# Tuning a helical minibinder against a C2 domain

The target is a C2 domain-containing protein from Pentapetalae, and the sequence here may cover just one domain of it. Every structure and outcome below is computed by a structural model, plausible but untested by experiment.

Target sequence: MAIGTLEVKLVNAKGLGGTDFLGGIDPYVLIQYKGQEHKSGVARNEGGSPVWNEKFTFRAEYPGSGDDFKIILKILDHDTFSADDFIGQTSIYVKDLLALGAENGMSELRPQKYSVVGDNLNYTGEILVGLTFTRKETEYDREEVGGWKQSEY

Starting binder: NRELRMFFEFIARMIEKSPDPQLLLQLLRSHKKMYKFQVREIFRELGGEEEKRELKEAYQQEGEEYRELERKVLAKIRSQ

Predicted complex (target, then binder):
Amino acid sequence: MAIGTLEVKLVNAKGLGGTDFLGGIDPYVLIQYKGQEHKSGVARNEGGSPVWNEKFTFRAEYPGSGDDFKIILKILDHDTFSADDFIGQTSIYVKDLLALGAENGMSELRPQKYSVVGDNLNYTGEILVGLTFTRKETEYDREEVGGWKQSEY
Amino acid sequence: NRELRMFFEFIARMIEKSPDPQLLLQLLRSHKKMYKFQVREIFRELGGEEEKRELKEAYQQEGEEYRELERKVLAKIRSQ
């Protein structure tokens, strides 16, 4: 079992809301993975084409428990005075990314587009997301490289 | 206000009768967006804290009514 850090790079989105309202939404993203959650900043006055350029980190395991290797990105429209409205979401499966990084120490998916789907089940834009998994060095790995090296001589 | 009440009543009746709940959702959300824009413009012009508080409370309550109607229309979409 490998333990490490899953980094999510939230770059931008386009076409959010599917309404073409000029300057009508202030979107932010909730990013969820294995009971962990991060919230992006609010992209104010950018409409349906927000830019965040934020990074978030999650604790990740491979193979771990369960079969759910899914990052959920929920996009909401911030409202200062009322409840925020749901715009749409996407899911990114990361099992292969984690498996590769568990074997090689690190793995990466450069930013790519994911379709955003609204609660009416229709496409409502796309979101640009990059992913990196870095395997954590274990105490055992450190002992093999550094600690026991003195005693091997 | 009375115009908004009439709109909510219209949407509520159309939920049962409309053959196109996706279009009804679009209408409801377009109306909501224009409403939010108008309220934000009024907030910018108000000078008094009491008037702002009253508008905020009305806005929150009316926002909940939009969301309730949205939930009903979405339920109809999912049943088709």

The 80-residue binder meets the target with its second and third helices. From helix 2, R29 forms a salt bridge with target D119, K32 with D85, and K36 with D79 and D85, while Q22 hydrogen-bonds to target N120. From helix 3, R67 also pairs with D85, binder E70 brings a like charge near that same aspartate, and L74 rests against D119 and N120. Binder residues F43, K56, Y59 and Q60 gather around F81 in a target loop.

Each step changes the running best, initially this design, and is compared with it.

## Step 1: R29E

With R29E, the design ranks far lower, and the change is dropped. The arginine on helix 2 forms a salt bridge with target D119, whereas the glutamate variant cannot be placed reliably on the target. Reversing the charge probably turns an attraction into a repulsion.

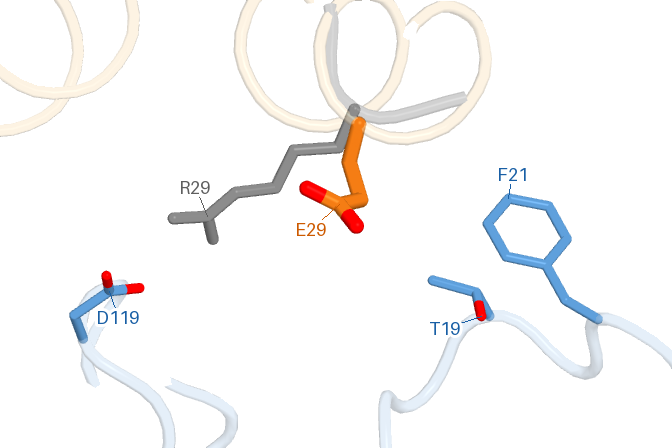
R29E laid onto the earlier design's pose near target T19, F21 and D119, with the old side chain gray, the new one orange and target residues blue. These views use one predicted model apiece and draw its polar contacts as dashes; only those that persist from model to model count as bonds in the text.

## Step 2: K56I

K56I, on helix 3, improves the modelled interface and becomes the running best. Both side chains lie against target F81, but isoleucine plausibly suits the aromatic ring better, offering a compact hydrocarbon surface with no charge to accommodate.

New contacts also appear along helix 2. Binder K36 and R40 form salt bridges with target D77 and D26, respectively, and binder K33 hydrogen-bonds to the backbone of target G17. Some of the gain may come from this wider adjustment.

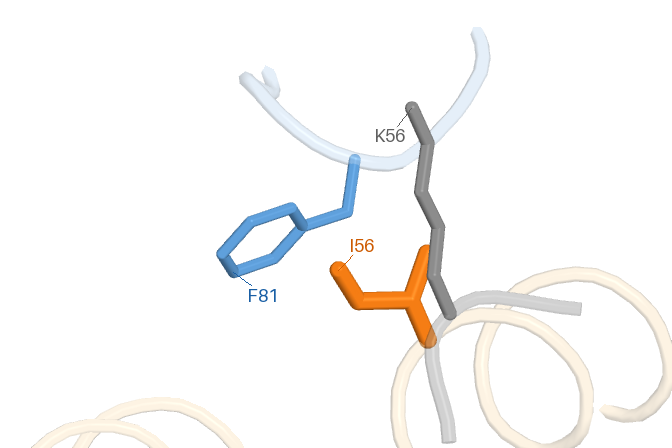
K56I beside target F81.

## Step 3: K33Q and F43H

Together, K33Q and F43H rank higher, and both are carried forward. Binder position 33 trades its hydrogen bond to the target's G17 backbone for packing against F21, while H43 keeps the phenylalanine's contact with F81. Elsewhere, binder R29 settles against target D20, and binder M34 loses touch with target L22.

A neutral glutamine may sit more easily beside F21, and histidine preserves a flat ring next to F81. Either change, or both, could account for the gain.

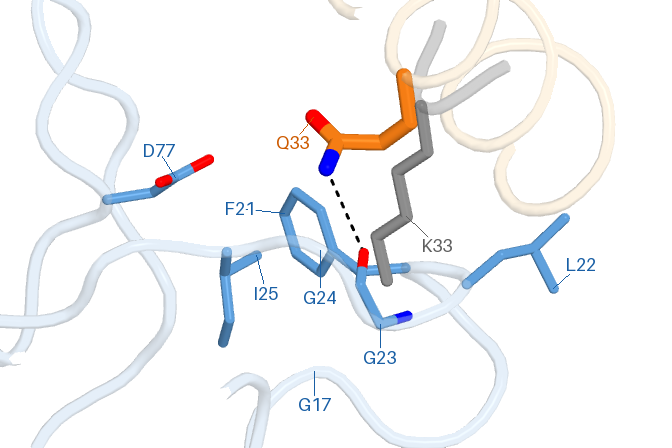
K33Q with target G17, F21, L22, G23, G24, I25 and D77.

## Step 4: K32M and F37R

The modelled interface deteriorates with K32M and F37R, so neither stays. Methionine has no charge to maintain K32's salt bridge with target D85. Where F37 lies against target G24, arginine only grazes G23 and G24, and binder Q60 also slips off target S82. Both changed positions give up an interaction, and this step cannot divide the cost between them.

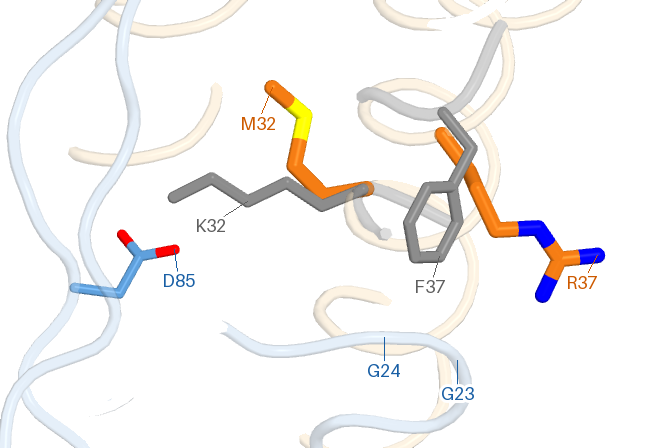
F37R and K32M with target G23, G24 and D85.

## Step 5: E64A

E64A leaves the ranking essentially unchanged, and the running best keeps its glutamate. Neither side chain makes lasting contact with the target from this spot on helix 3, which likely explains the indifference. Binder Q33 picks up a contact with target L22, to no evident benefit.

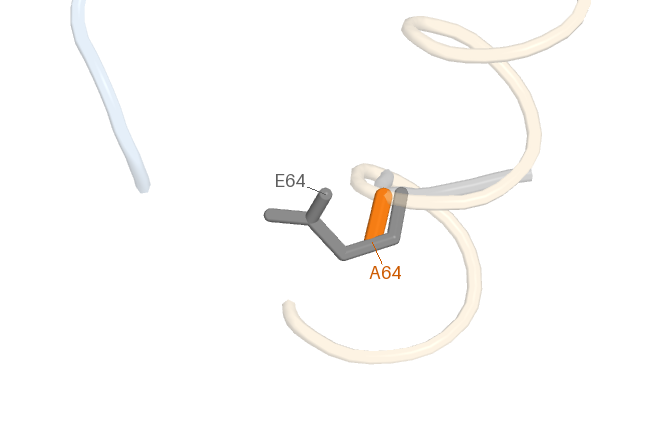
E64A, with no target residue close enough to be drawn.

## Step 6: F37K and L74H

Combining F37K with L74H sends the design far lower in the ranking, and both are discarded. Lysine loses the phenylalanine's packing against target G24. Histidine keeps the leucine's contact with target D119 and N120 and adds hydrogen bonds to them, but its neighbours suffer: binder Q22 loses its bonds to the N120 backbone and to N122, and binder L25 leaves N120.

New polar contacts, from binder Q33 to target D77 and from K36 to target D26 and the H78 backbone, do not compensate. Histidine may disturb the fit around N120, though the loss of F37 could matter just as much.

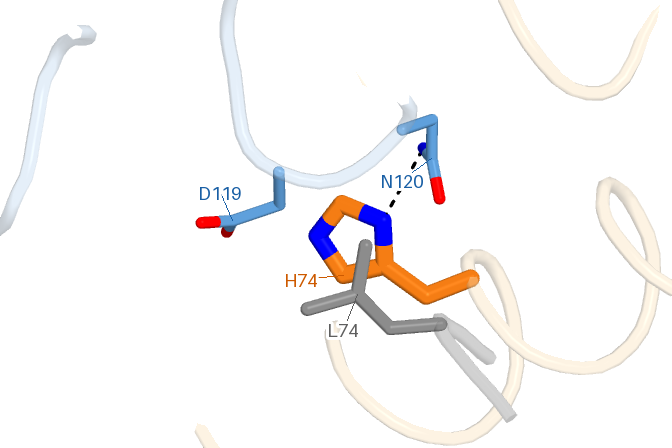
L74H beside target D119 and N120.

## Step 7: M14Q and Q60E

The pair M14Q and Q60E ranks lower and is set aside. Position 14, on helix 1, has no stable contact with the target in either form. Q60 hydrogen-bonds to the backbone of target F81 and lies against S82, while glutamate merely brushes them, although binder K36 gains a salt bridge with D85.

Glutamate lacks glutamine's amide hydrogen-bond donor and brings negative charge to an acidic loop. That makes Q60E the likelier cause, without clearing M14Q.

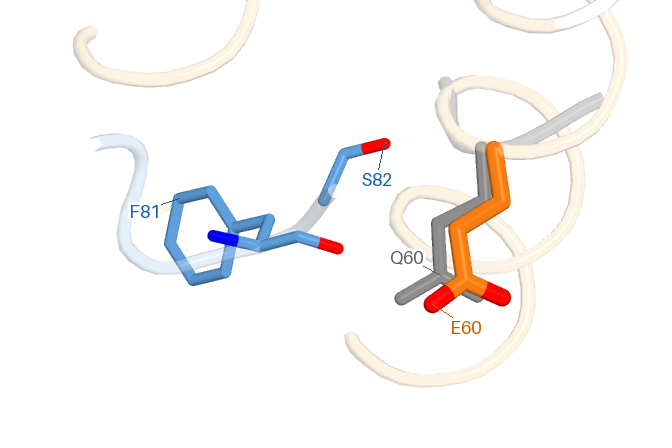
Q60E beside target F81 and S82.

## Step 8: L25I and L74I

Making L25I and L74I together has no clear effect on the ranking, so the leucines remain. I25 has only a faint contact with target N120, where L25 packs against it, while I74 still rests on D119 and N120. Binder I77 gains contact with N120, and K36 with D85. These conservative swaps seem to redistribute the packing without improving it.

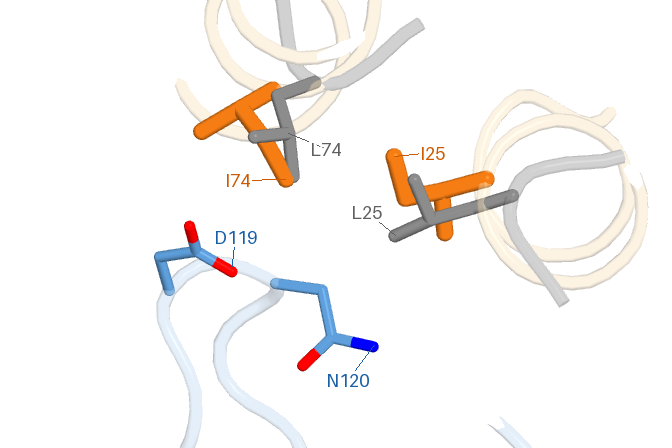
L74I and L25I with target D119 and N120.

## Step 9: K36P

K36P makes the modelled interface deteriorate sharply and is rejected. The lysine pairs with target D77, but with proline the model finds no convincing arrangement of the complex. Proline removes the positive charge and cannot donate the backbone hydrogen bond a helix needs, so it may also distort helix 2.

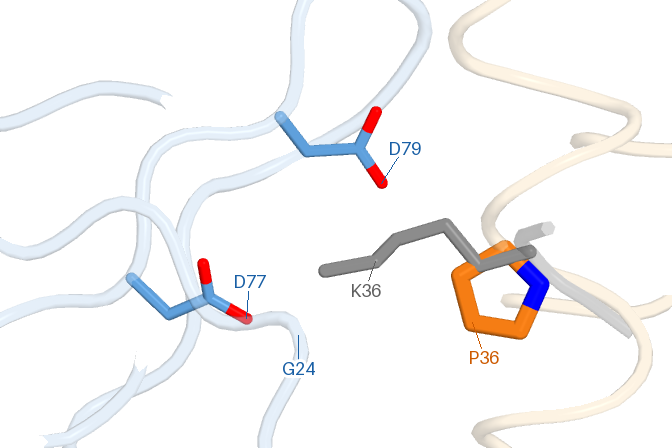
K36P laid onto the earlier design's pose near target G24, D77 and D79.

## Step 10: K32E

The design ranks far lower with K32E, and the lysine stays. In place of the salt bridge to target D85, one carboxylate would face another, and the model no longer docks the binder with confidence. As at position 29, charge repulsion is the natural explanation.

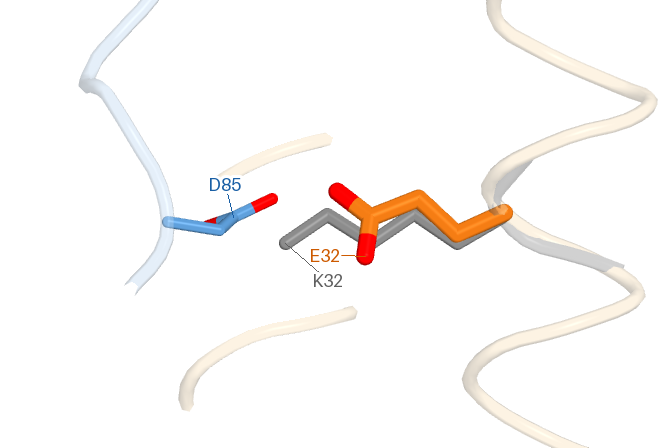
K32E laid onto the earlier design's pose near target D85.

## Step 11: Q60G

On its own, Q60G ranks lower and is not kept. With no side chain, glycine loses both the hydrogen bond to the target's F81 backbone and the packing against S82. It may loosen helix 3 as well. Taken with step 7, this suggests that the glutamine's hold on the loop is useful.

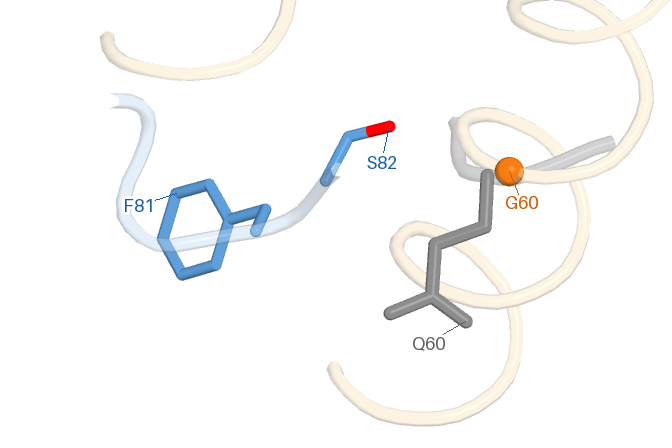
Q60G beside target F81 and S82.

## Step 12: K17E and G63M

The modelled interface improves with K17E and G63M, and this variant becomes the running best. Position 17, on binder helix 1, stays clear of the target. On helix 3, methionine reaches target S82 from a position where glycine makes no lasting contact. Binder Q60 gives up its own packing against S82, and K36 gains a salt bridge with D85.

Methionine plausibly fills a gap and steadies the helix. Still, the changes arrive together, and an indirect contribution from K17E is possible.

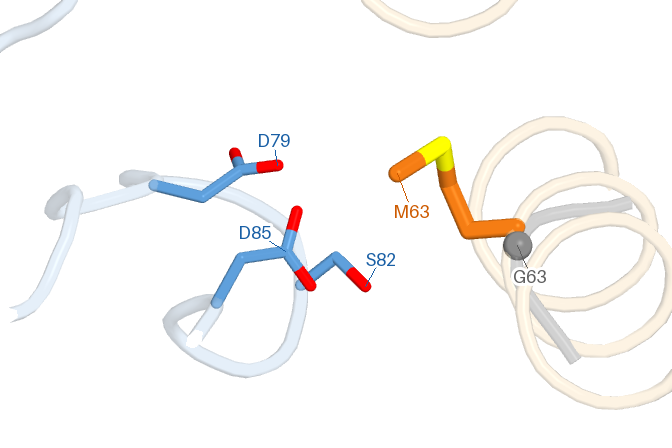
G63M with target D79, S82 and D85.

## Step 13: L25I and K36P

Pairing L25I with K36P ranks far lower, and neither is adopted. In the running best, L25 lies against target N120, while K36 bridges to D77 and D85 and rests on D79. The variant has no dependable placement on the target. Proline is the likely cause, since it does similar damage alone in step 9, whereas L25I is part of the neutral pair in step 8.

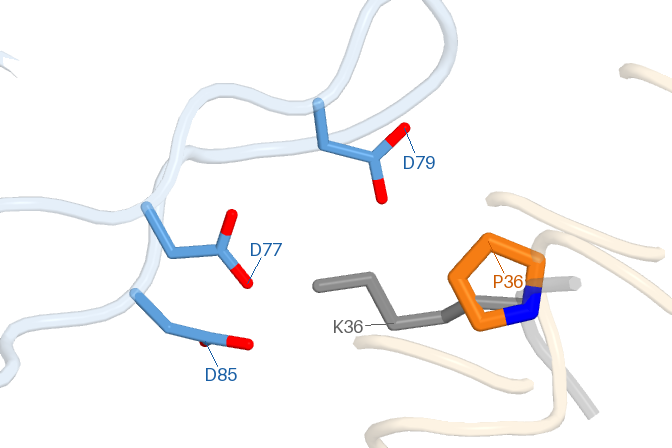
K36P laid onto the earlier design's pose near target D77, D79 and D85.

## Step 14: Q26E and K36L

With Q26E and K36L, the modelled interface deteriorates severely, and the running best stands. Binder Q26 hydrogen-bonds to target T19, and K36 sits among the target's aspartates, but the model cannot settle on a pose for the variant.

Leucine suits a helix, so this result hints that K36 matters for its charge. However, Q26E also adds negative charge facing an acidic target and may share the responsibility.

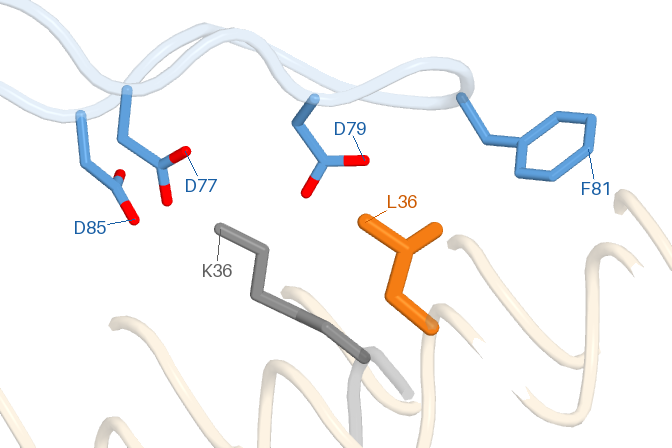
K36L with target D77, D79, F81 and D85.

## Step 15: K32M

K32M alone ranks far lower and is abandoned. The lysine forms a salt bridge with target D85, which methionine hardly reaches. Because methionine is similar in length but uncharged, the result points to the positive charge itself: avoiding the repulsion of step 10 is apparently not enough.

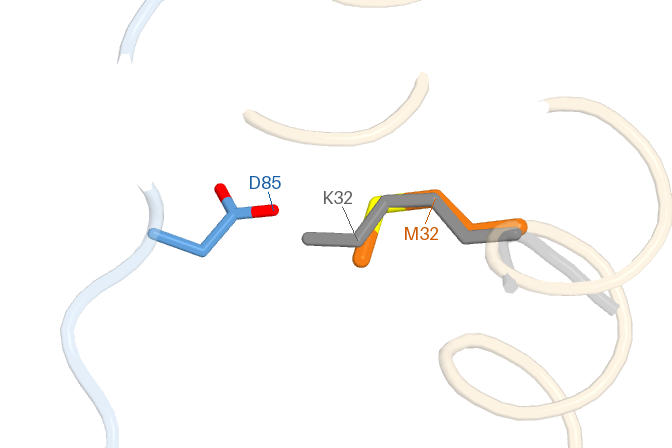
K32M beside target D85.

## Step 16: Q22V

Q22V lowers the ranking, so the glutamine is retained. From helix 2, its amide hydrogen-bonds to the backbone of target N120 and to N120 and N122 themselves, while valine makes no persistent contact. A short, nonpolar side chain probably has neither the reach nor the chemistry for this loop.

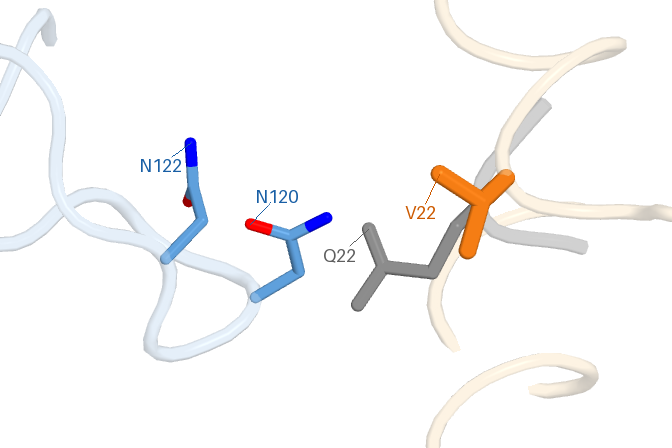
Q22V beside target N120 and N122.

## Step 17: I56L and I77Y

The variant with I56L and I77Y ranks far lower, and both changes are dropped. Leucine still lies against target F81, and tyrosine packs against N120, which I77 only skims. Binder Q22, however, loses its hydrogen bond to the N120 backbone.

The bulky tyrosine may crowd that loop, or leucine may fit F81 less well. The contacts do not fully explain so large a fall.

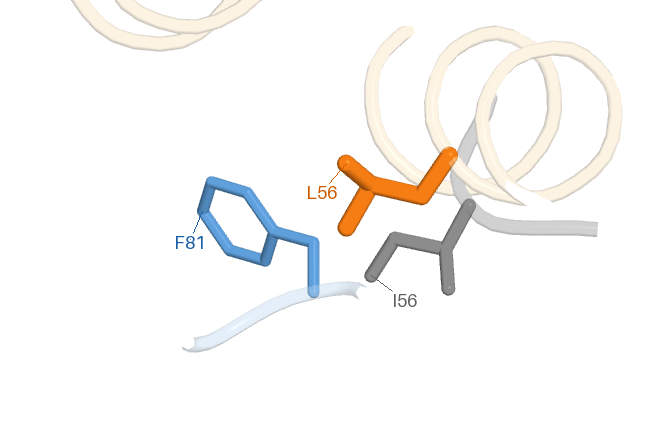
I56L beside target F81.

## The final design and what the target wants

The best design overall comes from step 12 and carries K17E, K33Q, F43H, K56I and G63M. It ranks far higher than the start, and its interface is predicted with confidence.

Final binder: NRELRMFFEFIARMIEESPDPQLLLQLLRSHKQMYKFQVREIHRELGGEEEKRELIEAYQQEMEEYRELERKVLAKIRSQ

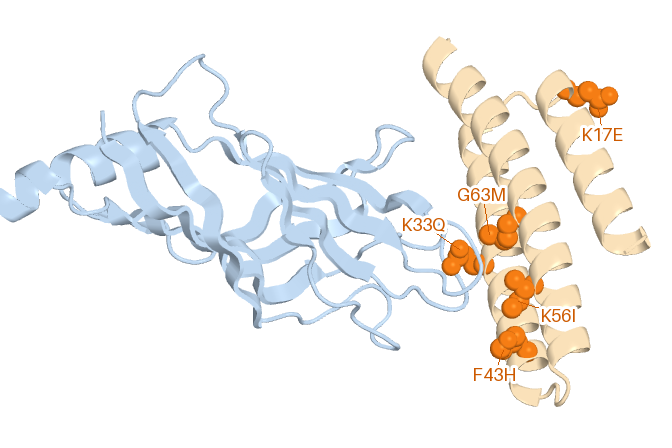
The whole final complex, with the target pale blue, the binder pale orange and the side chains that differ from the start as orange spheres.

Above all, the predictions favor positive charges along helix 2, facing the target's aspartates: R29 for D119, K32 for D85, and K36 for D77 and D85. Binder R40 and R67 extend this pattern to D26 and D85, though neither is varied here.

Around target F81 and S82, they favor close packing, with isoleucine preferred to lysine at binder position 56, alongside H43, Y59 and M63. Glutamines supply hydrogen bonds, Q22 to the N120 loop and Q60 to the F81 backbone. Binder Q33 lies against target F21, and L25 and L74 cushion N120. The support for Q33, H43 and M63 comes only from paired changes.

The predictions argue against acidic residues at positions 29 and 32, an uncharged methionine at 32, proline at 36, and trimming the glutamines at 22 and 60. More tentatively, they discourage replacing F37 with a basic residue or placing rings at 74 and 77, where added contacts come with lost hydrogen bonds from Q22.